# Mutating a minibinder against a helix-hairpin-helix protein

The target is a helix-hairpin-helix DNA-binding motif class 1 domain-containing protein from Pseudomonadota.

Target sequence: MASTRERASTREKTSTTNKAPTKKTLKAVKVNQATWQELAQSLPGIGEKRARAIVDYRKKNGKFKKADDLLNIPGIGEKILREMKPYLKI

Starting binder: SFYDRLLRLFNNFKRLVRQGASKRTLRDAYDEFSDIFYNADYGSADASDLLQEYHDLYKKYVR

Modelled complex:
């Protein structure tokens, strides 16, 4: 009667904890396609207000062509742009 | 008031422009204003208009 349960521990469980992101694009967000929620989650220093401003600008003025285009958004300065650039995809 | 604080920062930026301050100094001033604006509660139409005016002037002299 003993030991029947010990066999189950040597079988690899089928439940996958695939939390190993091996992708090279760490947290990068596509600025032309992302929702404001995705921008706020992915970009350092970008809260809800700035994220919504990015989306609103994109809707009004068209897609961003380069990262420096974000400087055209009121309240996006050079410091915060420099901090977000590594996480930004055009 | 919060608006008066923003207005004083903007007036200081205009003074710095007239005095020929470096682009780095002008960028730092704009960054400070922008952070104060965005860290506050959702603002009034007056505050938003001030941000737009500041941004337009900033683009003219810094970018």

All structures and outcomes here are computed predictions, untested by experiment.

## 1. Asp35Gln

Q: The binder's Asp35, in helix 2, forms a salt bridge with target Arg50. How would Asp35Gln change engagement with the target?

A: Predicted engagement is about unchanged, so the starting design remains the baseline. Gln35 only grazes Arg50, but new contacts, including a salt bridge from binder Asp28 to target Lys79, may compensate.

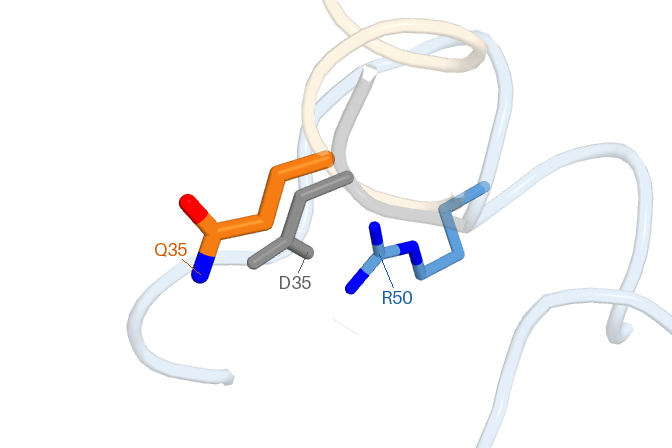
Asp35Gln beside target Arg50, with the old side chain gray, the new one orange and target residues blue. The close-ups each come from a single predicted structure, whose polar contacts are dashed; some don't hold up in repeat predictions, and the text doesn't count them.

## 2. Asp31Tyr

Q: Binder Asp31, in helix 2, lightly touches target Gly77, Glu78 and Lys79. Does Asp31Tyr impair binding?

A: Yes, predicted binding is impaired. No reliable pose emerges, so a poor fit for the bulky ring is only a guess.

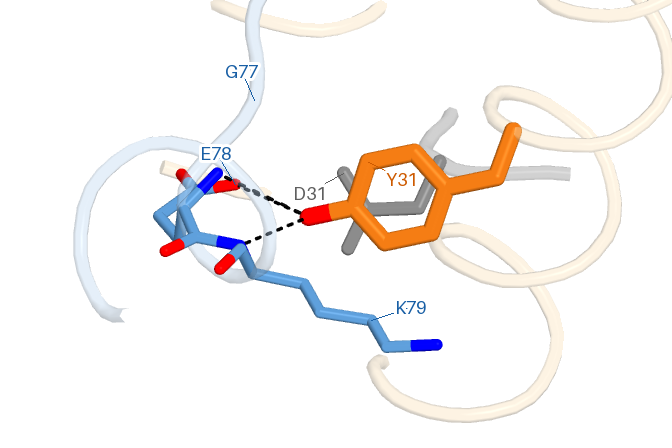
Asp31Tyr beside target Gly77, Glu78 and Lys79.

## 3. Ser34Gly+Tyr42Asp

Q: Binder Ser34, in helix 2, rests on target Gly75, while loop residue Tyr42 brushes target Lys49. Does Ser34Gly+Tyr42Asp lose or gain affinity?

A: It gains a great deal of predicted affinity and becomes the baseline. Asp42 replaces binder Ala40 in making a backbone hydrogen bond to Lys49, and binder Phe37 now packs against that lysine. Glycine may allow a closer approach, and aspartate may suit the positive charge, but neither is tested alone.

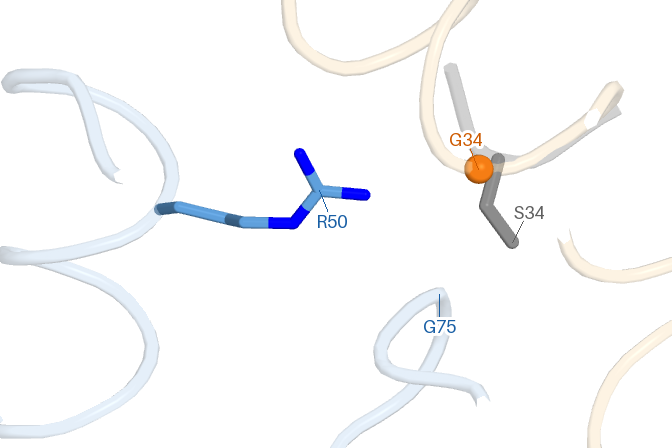
Ser34Gly beside target Arg50 and Gly75.

## 4. Phe37Lys

Q: Binder Phe37, in helix 2, holds target Lys49 through packing and a backbone hydrogen bond. With Phe37Lys, does the binder become less sticky?

A: Yes, it is predicted to be far less sticky. The pose is uncertain, though trading a ring for a positive charge beside Lys49 plausibly brings repulsion.

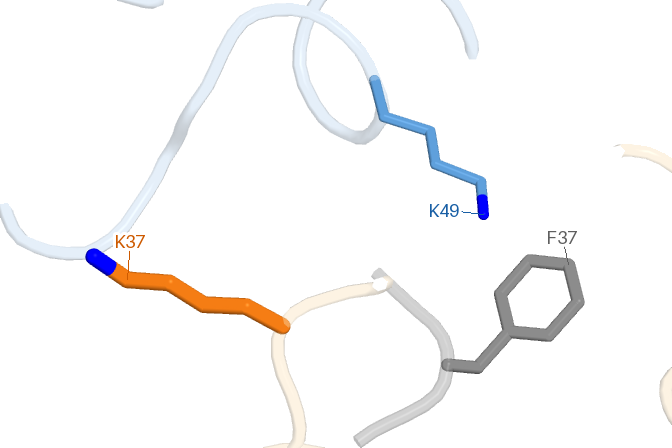
Phe37Lys, laid onto the baseline's pose, beside target Lys49.

## 5. Asp35Ala+Tyr38Glu+Ala40Asp

Q: Binder Tyr38, in helix 2, packs against target Lys49, Arg50, Ala53 and Gly75 and hydrogen-bonds to Pro74's backbone. Binder Asp35 pairs with Arg50, and Ala40 grazes Lys49. How does Asp35Ala+Tyr38Glu+Ala40Asp alter recognition?

A: Predicted recognition worsens sharply. Glu38 takes over the Arg50 salt bridge, but binder Phe37 and Asp42 lose their bonds to Lys49. A charge pair may be a poor substitute for the ring's broad contact, though the other mutations could contribute.

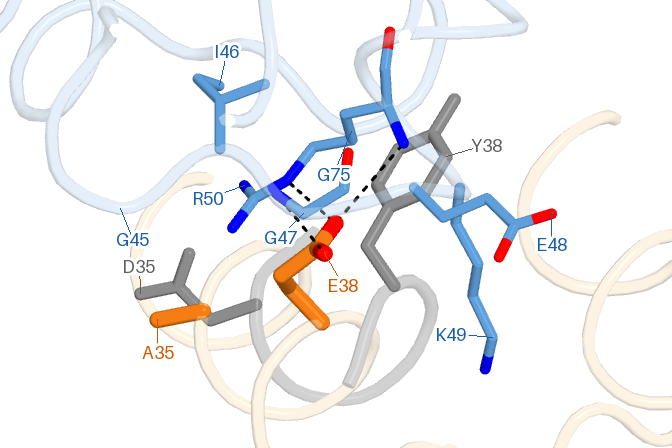
Tyr38Glu and Asp35Ala near target Gly47, Lys49, Arg50 and Gly75.

## 6. Tyr54Phe

Q: Binder Tyr54, in helix 3, has no lasting target contact. How would Tyr54Phe change engagement?

A: It strengthens modelled engagement and joins the baseline. Phe54 also stays off the target, so the contacts do not explain the gain. Removing the hydroxyl may suit the binder's own packing.

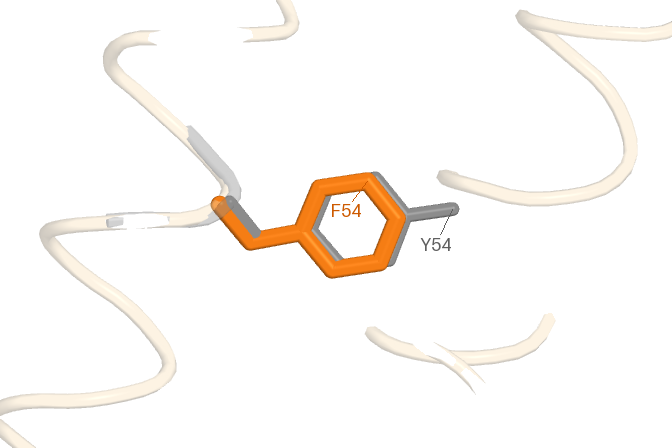
Tyr54Phe, with no target residue close enough to draw.

## 7. Arg63Gln

Q: The binder's C-terminal Arg63 lies against target Leu71 and hydrogen-bonds to Asn72. Does Arg63Gln impair binding?

A: No, predicted binding is about the same, and the baseline keeps arginine. Gln63 holds neither contact, suggesting that these terminal interactions contribute little.

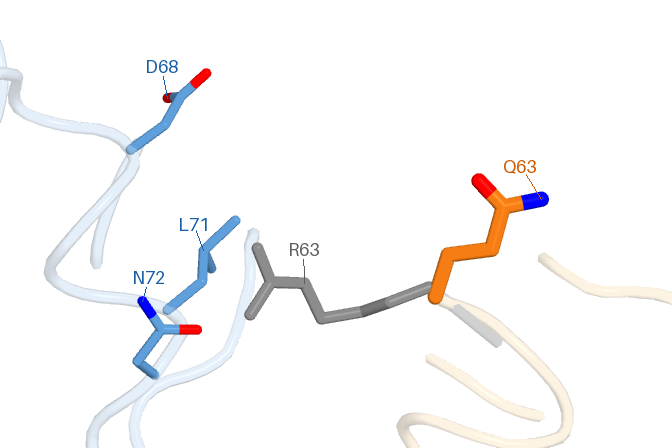
Arg63Gln near target Asp68, Leu71 and Asn72.

## 8. Arg27Lys+Asp31Leu

Q: Binder Arg27, in helix 2, forms a salt bridge with target Glu78. Binder Asp31 now hydrogen-bonds to Glu78's backbone and packs against target Lys79. Does Arg27Lys+Asp31Leu lose or gain affinity?

A: It loses much predicted affinity. Lys27 only skims Glu78, and Leu31 keeps the packing, but its side chain cannot hydrogen-bond. Either lost link to Glu78 could be responsible.

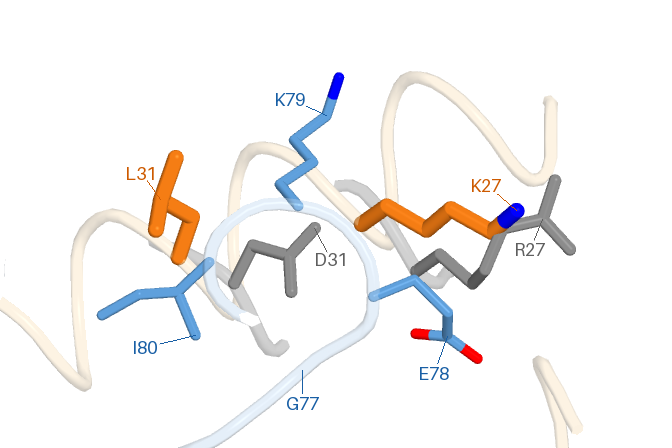
Asp31Leu and Arg27Lys beside target Gly77 through Ile80.

## 9. Tyr30Phe

Q: Binder Tyr30, in helix 2, covers target Gly75 and Gly77 and hydrogen-bonds to Gly75's backbone. Does Tyr30Phe make the binder less sticky?

A: Yes, far less sticky in the prediction. Phe30 still covers both glycines but lacks the bond, and binder Tyr38 slips off target Ala53. Glycines leave their backbone accessible, and the hydroxyl probably anchors the binder there.

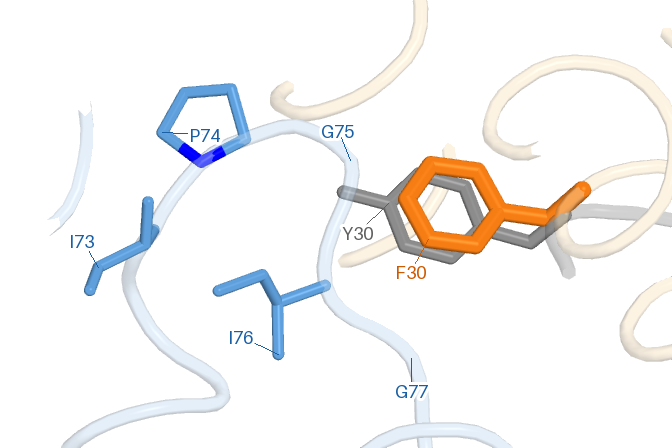
Tyr30Phe beside the target loop from Ile73 to Gly77.

## 10. Gly34Asn

Q: Binder Gly34 makes only faint contact with target Arg50 and Gly75. How does Gly34Asn alter recognition?

A: Computed recognition worsens greatly. Asn34 packs against Gly75, while binder Tyr30 loses its packing there and Tyr38 leaves target Ala53. The added side chain seems to act as a wedge.

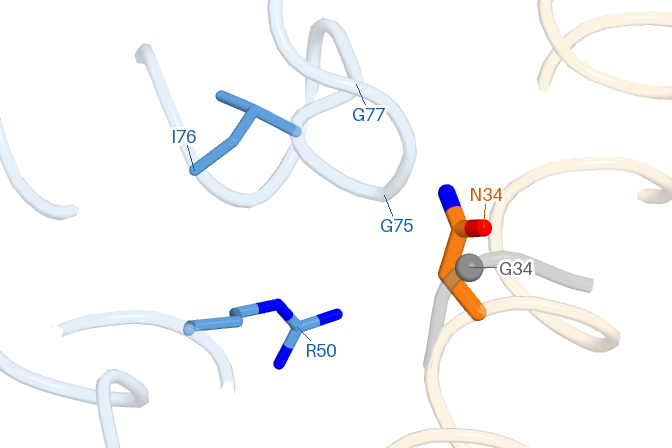
Gly34Asn near target Arg50 and Gly75 through Gly77.

## 11. Asp35Leu+Tyr38Asn+Arg63Leu

Q: Binder Asp35 bridges target Arg50 and Lys79, Tyr38 spans the patch between target Lys49 and Gly75, and Arg63 meets target Leu71 and Asn72. How would Asp35Leu+Tyr38Asn+Arg63Leu change engagement?

A: It greatly weakens predicted engagement. Leu35 packs against target Lys79 and Ile80, Asn38 bonds to Arg50 and Gly75, and Leu63 retains Leu71. These contacts apparently cannot replace the salt bridges, the ring and the backbone bonds to Lys49, all lost together.

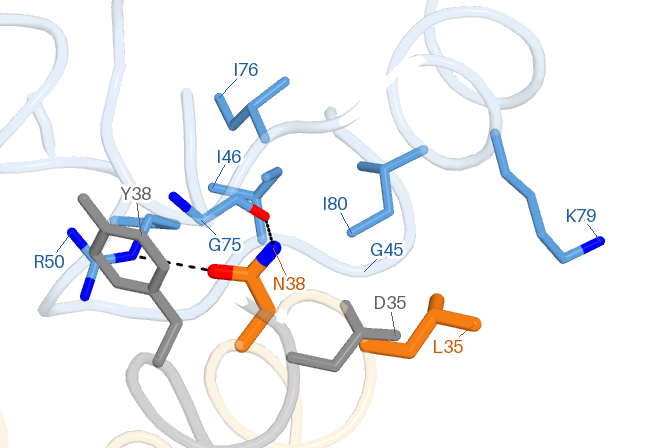
Tyr38Asn and Asp35Leu near target Arg50, Gly75, Lys79 and Ile80.

## 12. Phe37Thr

Q: Binder Phe37 packs against and bonds to target Lys49. Does Phe37Thr impair binding?

A: Yes, predicted binding is severely impaired. Thr37 hydrogen-bonds to target Arg50 instead, binder Asp35 loses its bridge to that arginine, and Tyr38 shifts toward target Gly45, Ile46 and Gly47. The phenyl ring may keep helix 2 in register.

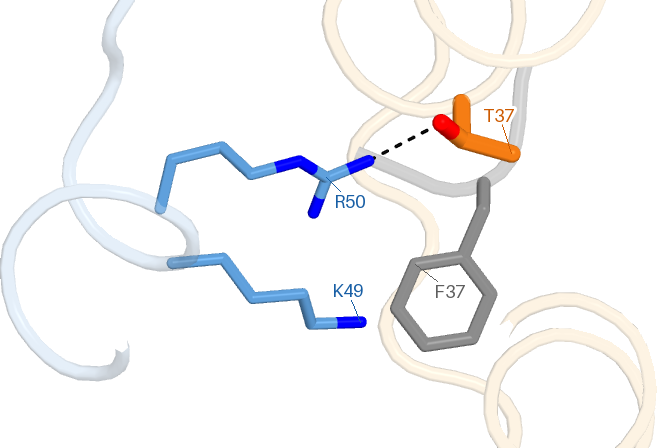
Phe37Thr beside target Lys49 and Arg50.

## 13. Gly43Asp

Q: Gly43 sits in a binder loop without persistent target contact. Does Gly43Asp lose or gain affinity?

A: It gains predicted affinity and is carried forward. No new contact explains this, though aspartate might restrain the loop or complement the target's positive charge from a distance.

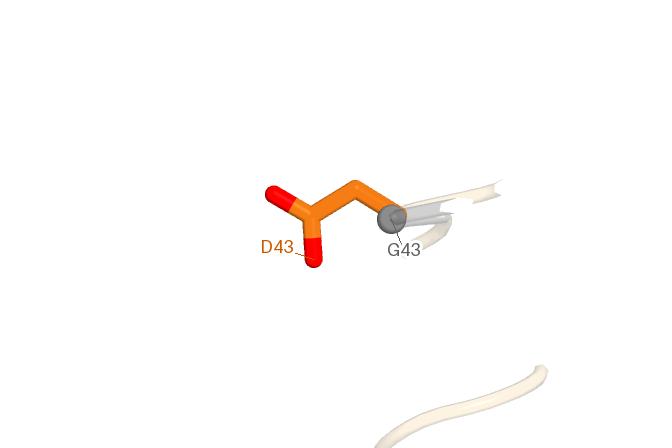
Gly43Asp, with no target residue close enough to draw.

## 14. Asp31Thr+Phe37Trp+Gln52Arg

Q: Binder Asp31 bonds to target Glu78's backbone, Phe37 holds target Lys49, and Gln52, in helix 3, brushes target Pro74. With Asp31Thr+Phe37Trp+Gln52Arg, does the binder become less sticky?

A: Yes, it is expected to be much less sticky. Trp37 preserves the Lys49 contacts, but Thr31 drops the Glu78 bond and Arg52 finds no stable partner. The lost bond, added bulk and more positive charge could each matter.

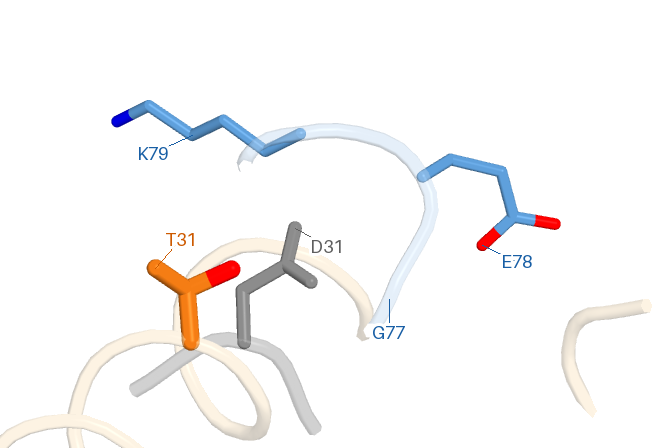
Asp31Thr beside target Gly77, Glu78 and Lys79.

## 15. Asp31Glu

Q: Binder Asp31 reaches target Glu78's backbone and Lys79 with a short acidic side chain. How does Asp31Glu alter recognition?

A: Predicted recognition worsens. Glu31 bonds to the backbones of both residues and packs against target Gly77, while binder Arg63 loses its bond to target Asn72. The contacts give no clear explanation; perhaps the longer side chain fits only with strain.

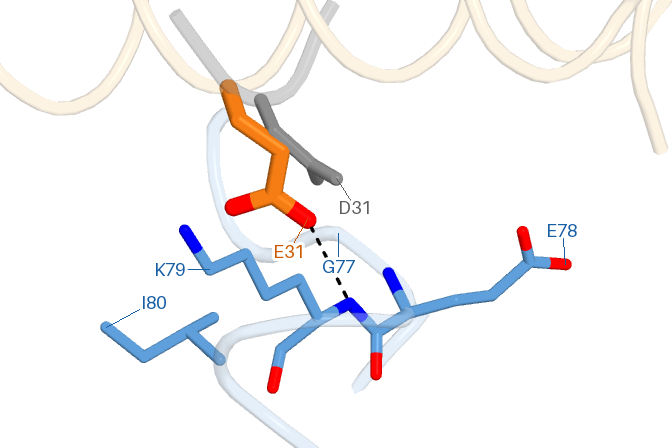
Asp31Glu beside target Gly77 through Ile80.

## 16. Ala29Val+Ala40Ser+Gln52Tyr

Q: Binder Ala29, in helix 2, has no regular target contact, Ala40's backbone again bonds to target Lys49, and Gln52 grazes target Pro74. How would Ala29Val+Ala40Ser+Gln52Tyr change engagement?

A: It strengthens predicted engagement, and all three mutations enter the baseline. Val29 stays off the target, Ser40 keeps the bond, Tyr52 packs against Pro74, and binder Asp35 regains its bridge to target Lys79. Aromatic rings suit proline, so Tyr52 is a plausible contributor, though its effect is not isolated.

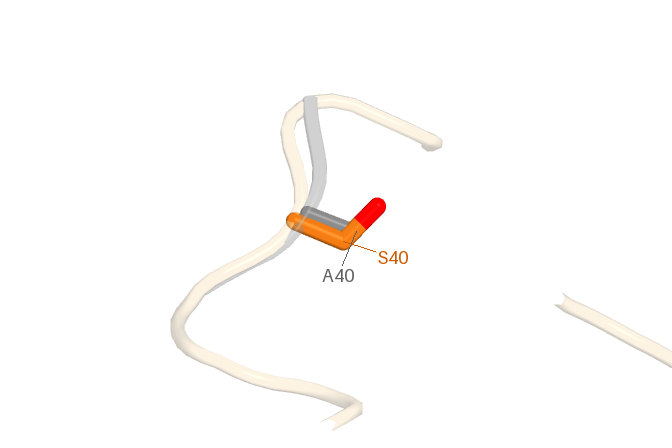
Ala40Ser, with no target residue close enough to draw.

## 17. Asp31Leu+Phe37Tyr

Q: Binder Asp31 still engages target Glu78 and Lys79, and Phe37 holds target Lys49. Does Asp31Leu+Phe37Tyr impair binding?

A: Yes, modelled binding suffers greatly. Tyr37 keeps the Lys49 contacts, but Leu31 lacks the Glu78 bond and binder Asp35 loses its Lys79 bridge. Suspicion falls on position 31, since every variant replacing that aspartate fares worse, although Tyr37 may contribute.

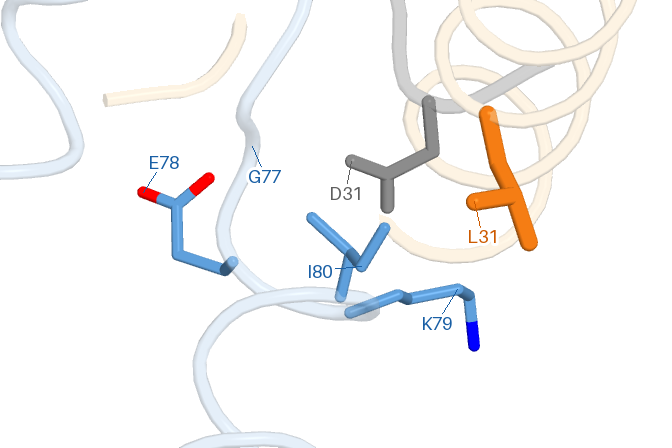
Asp31Leu beside target Gly77 through Ile80.

## 18. Tyr30Arg+Tyr58Ser

Q: Binder Tyr30 bonds to target Gly75 and covers it and Gly77, while Tyr58, in helix 3, skims target Leu71 and Glu78. Does Tyr30Arg+Tyr58Ser lose or gain affinity?

A: It loses predicted affinity. Arg30 merely brushes Gly77 and Glu78, Ser58 falls out of contact, and binder Asp31 lets go of target Glu78 and Lys79. Tyr30 may help position its neighbour, though Tyr58's removal clouds that reading.

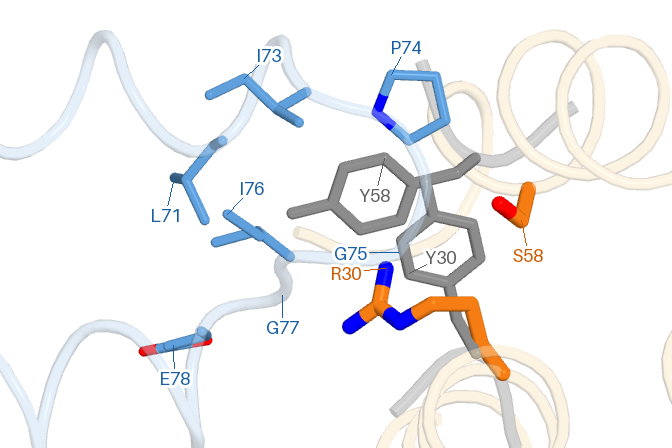
Tyr30Arg and Tyr58Ser near target Leu71, Gly75, Gly77 and Glu78.

## 19. Tyr30Thr+Tyr52His+Tyr58Phe

Q: Binder Tyr30 sits on target Gly75 and Gly77, Tyr52 rests on target Pro74, and Tyr58 grazes target Leu71 and Glu78. How does Tyr30Thr+Tyr52His+Tyr58Phe alter recognition?

A: Predicted recognition worsens sharply. Thr30 makes no lasting contact, His52 and Phe58 touch only lightly, and binder Asp31 loses its Glu78 bond. A looser hold on the target's loop is the likely cause, with no single mutation isolated.

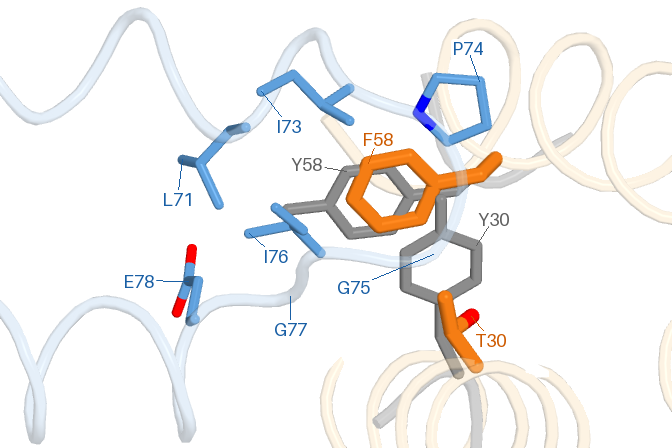
Tyr30Thr and Tyr58Phe near target Leu71, Pro74, Gly75 and Gly77.

## What this target wants from a binder

The best design is variant 16, which carries Ala29Val+Ser34Gly+Ala40Ser+Tyr42Asp+Gly43Asp+Gln52Tyr+Tyr54Phe and is predicted to bind far better than the start, with a confidently modelled interface.

Final binder: SFYDRLLRLFNNFKRLVRQGASKRTLRDVYDEFGDIFYNSDDDSADASDLLYEFHDLYKKYVR

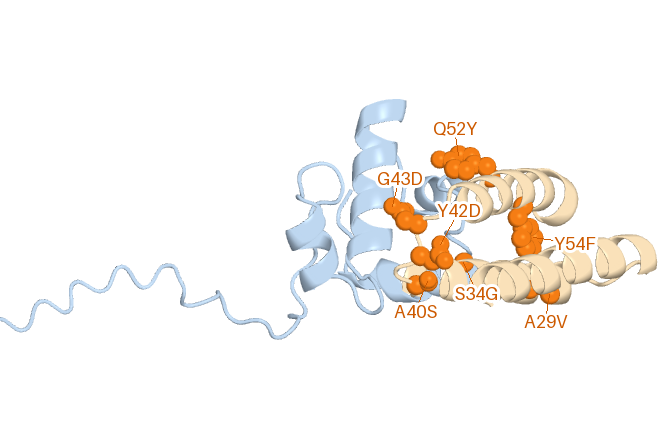
The final complex, with the target pale blue, the binder pale orange and side chains that differ from the start as orange spheres.

The predictions favor a binder whose helix 2 lies close against the target's Pro74 to Gly77 loop and hydrogen-bonds to backbone in and beside it. That means tyrosines at binder positions 30 and 38, a short aspartate at 31, and glycine at 34, apparently to leave room. From helix 3, Leu51, Tyr52 and His55 add packing around target Pro74.

Beside that loop, the predictions favor binder Phe37 against target Lys49, supported by backbone bonds from binder positions 40 and 42. Binder Arg27 pairs with target Glu78, and Asp35 with target Arg50 and Lys79, although the starting design tolerates glutamine at 35. Binder Arg63 appears dispensable, whereas Asp43 and Phe54 help without steady contact.

The predictions disfavor removing the hydroxyl at binder position 30, lengthening the acid or adding hydrophobic bulk at 31, filling 34 with asparagine, and giving up the rings at 37 or 38, though 38 changes only alongside other mutations. Extra contacts alone do not ensure better predicted binding, especially when they displace existing ones.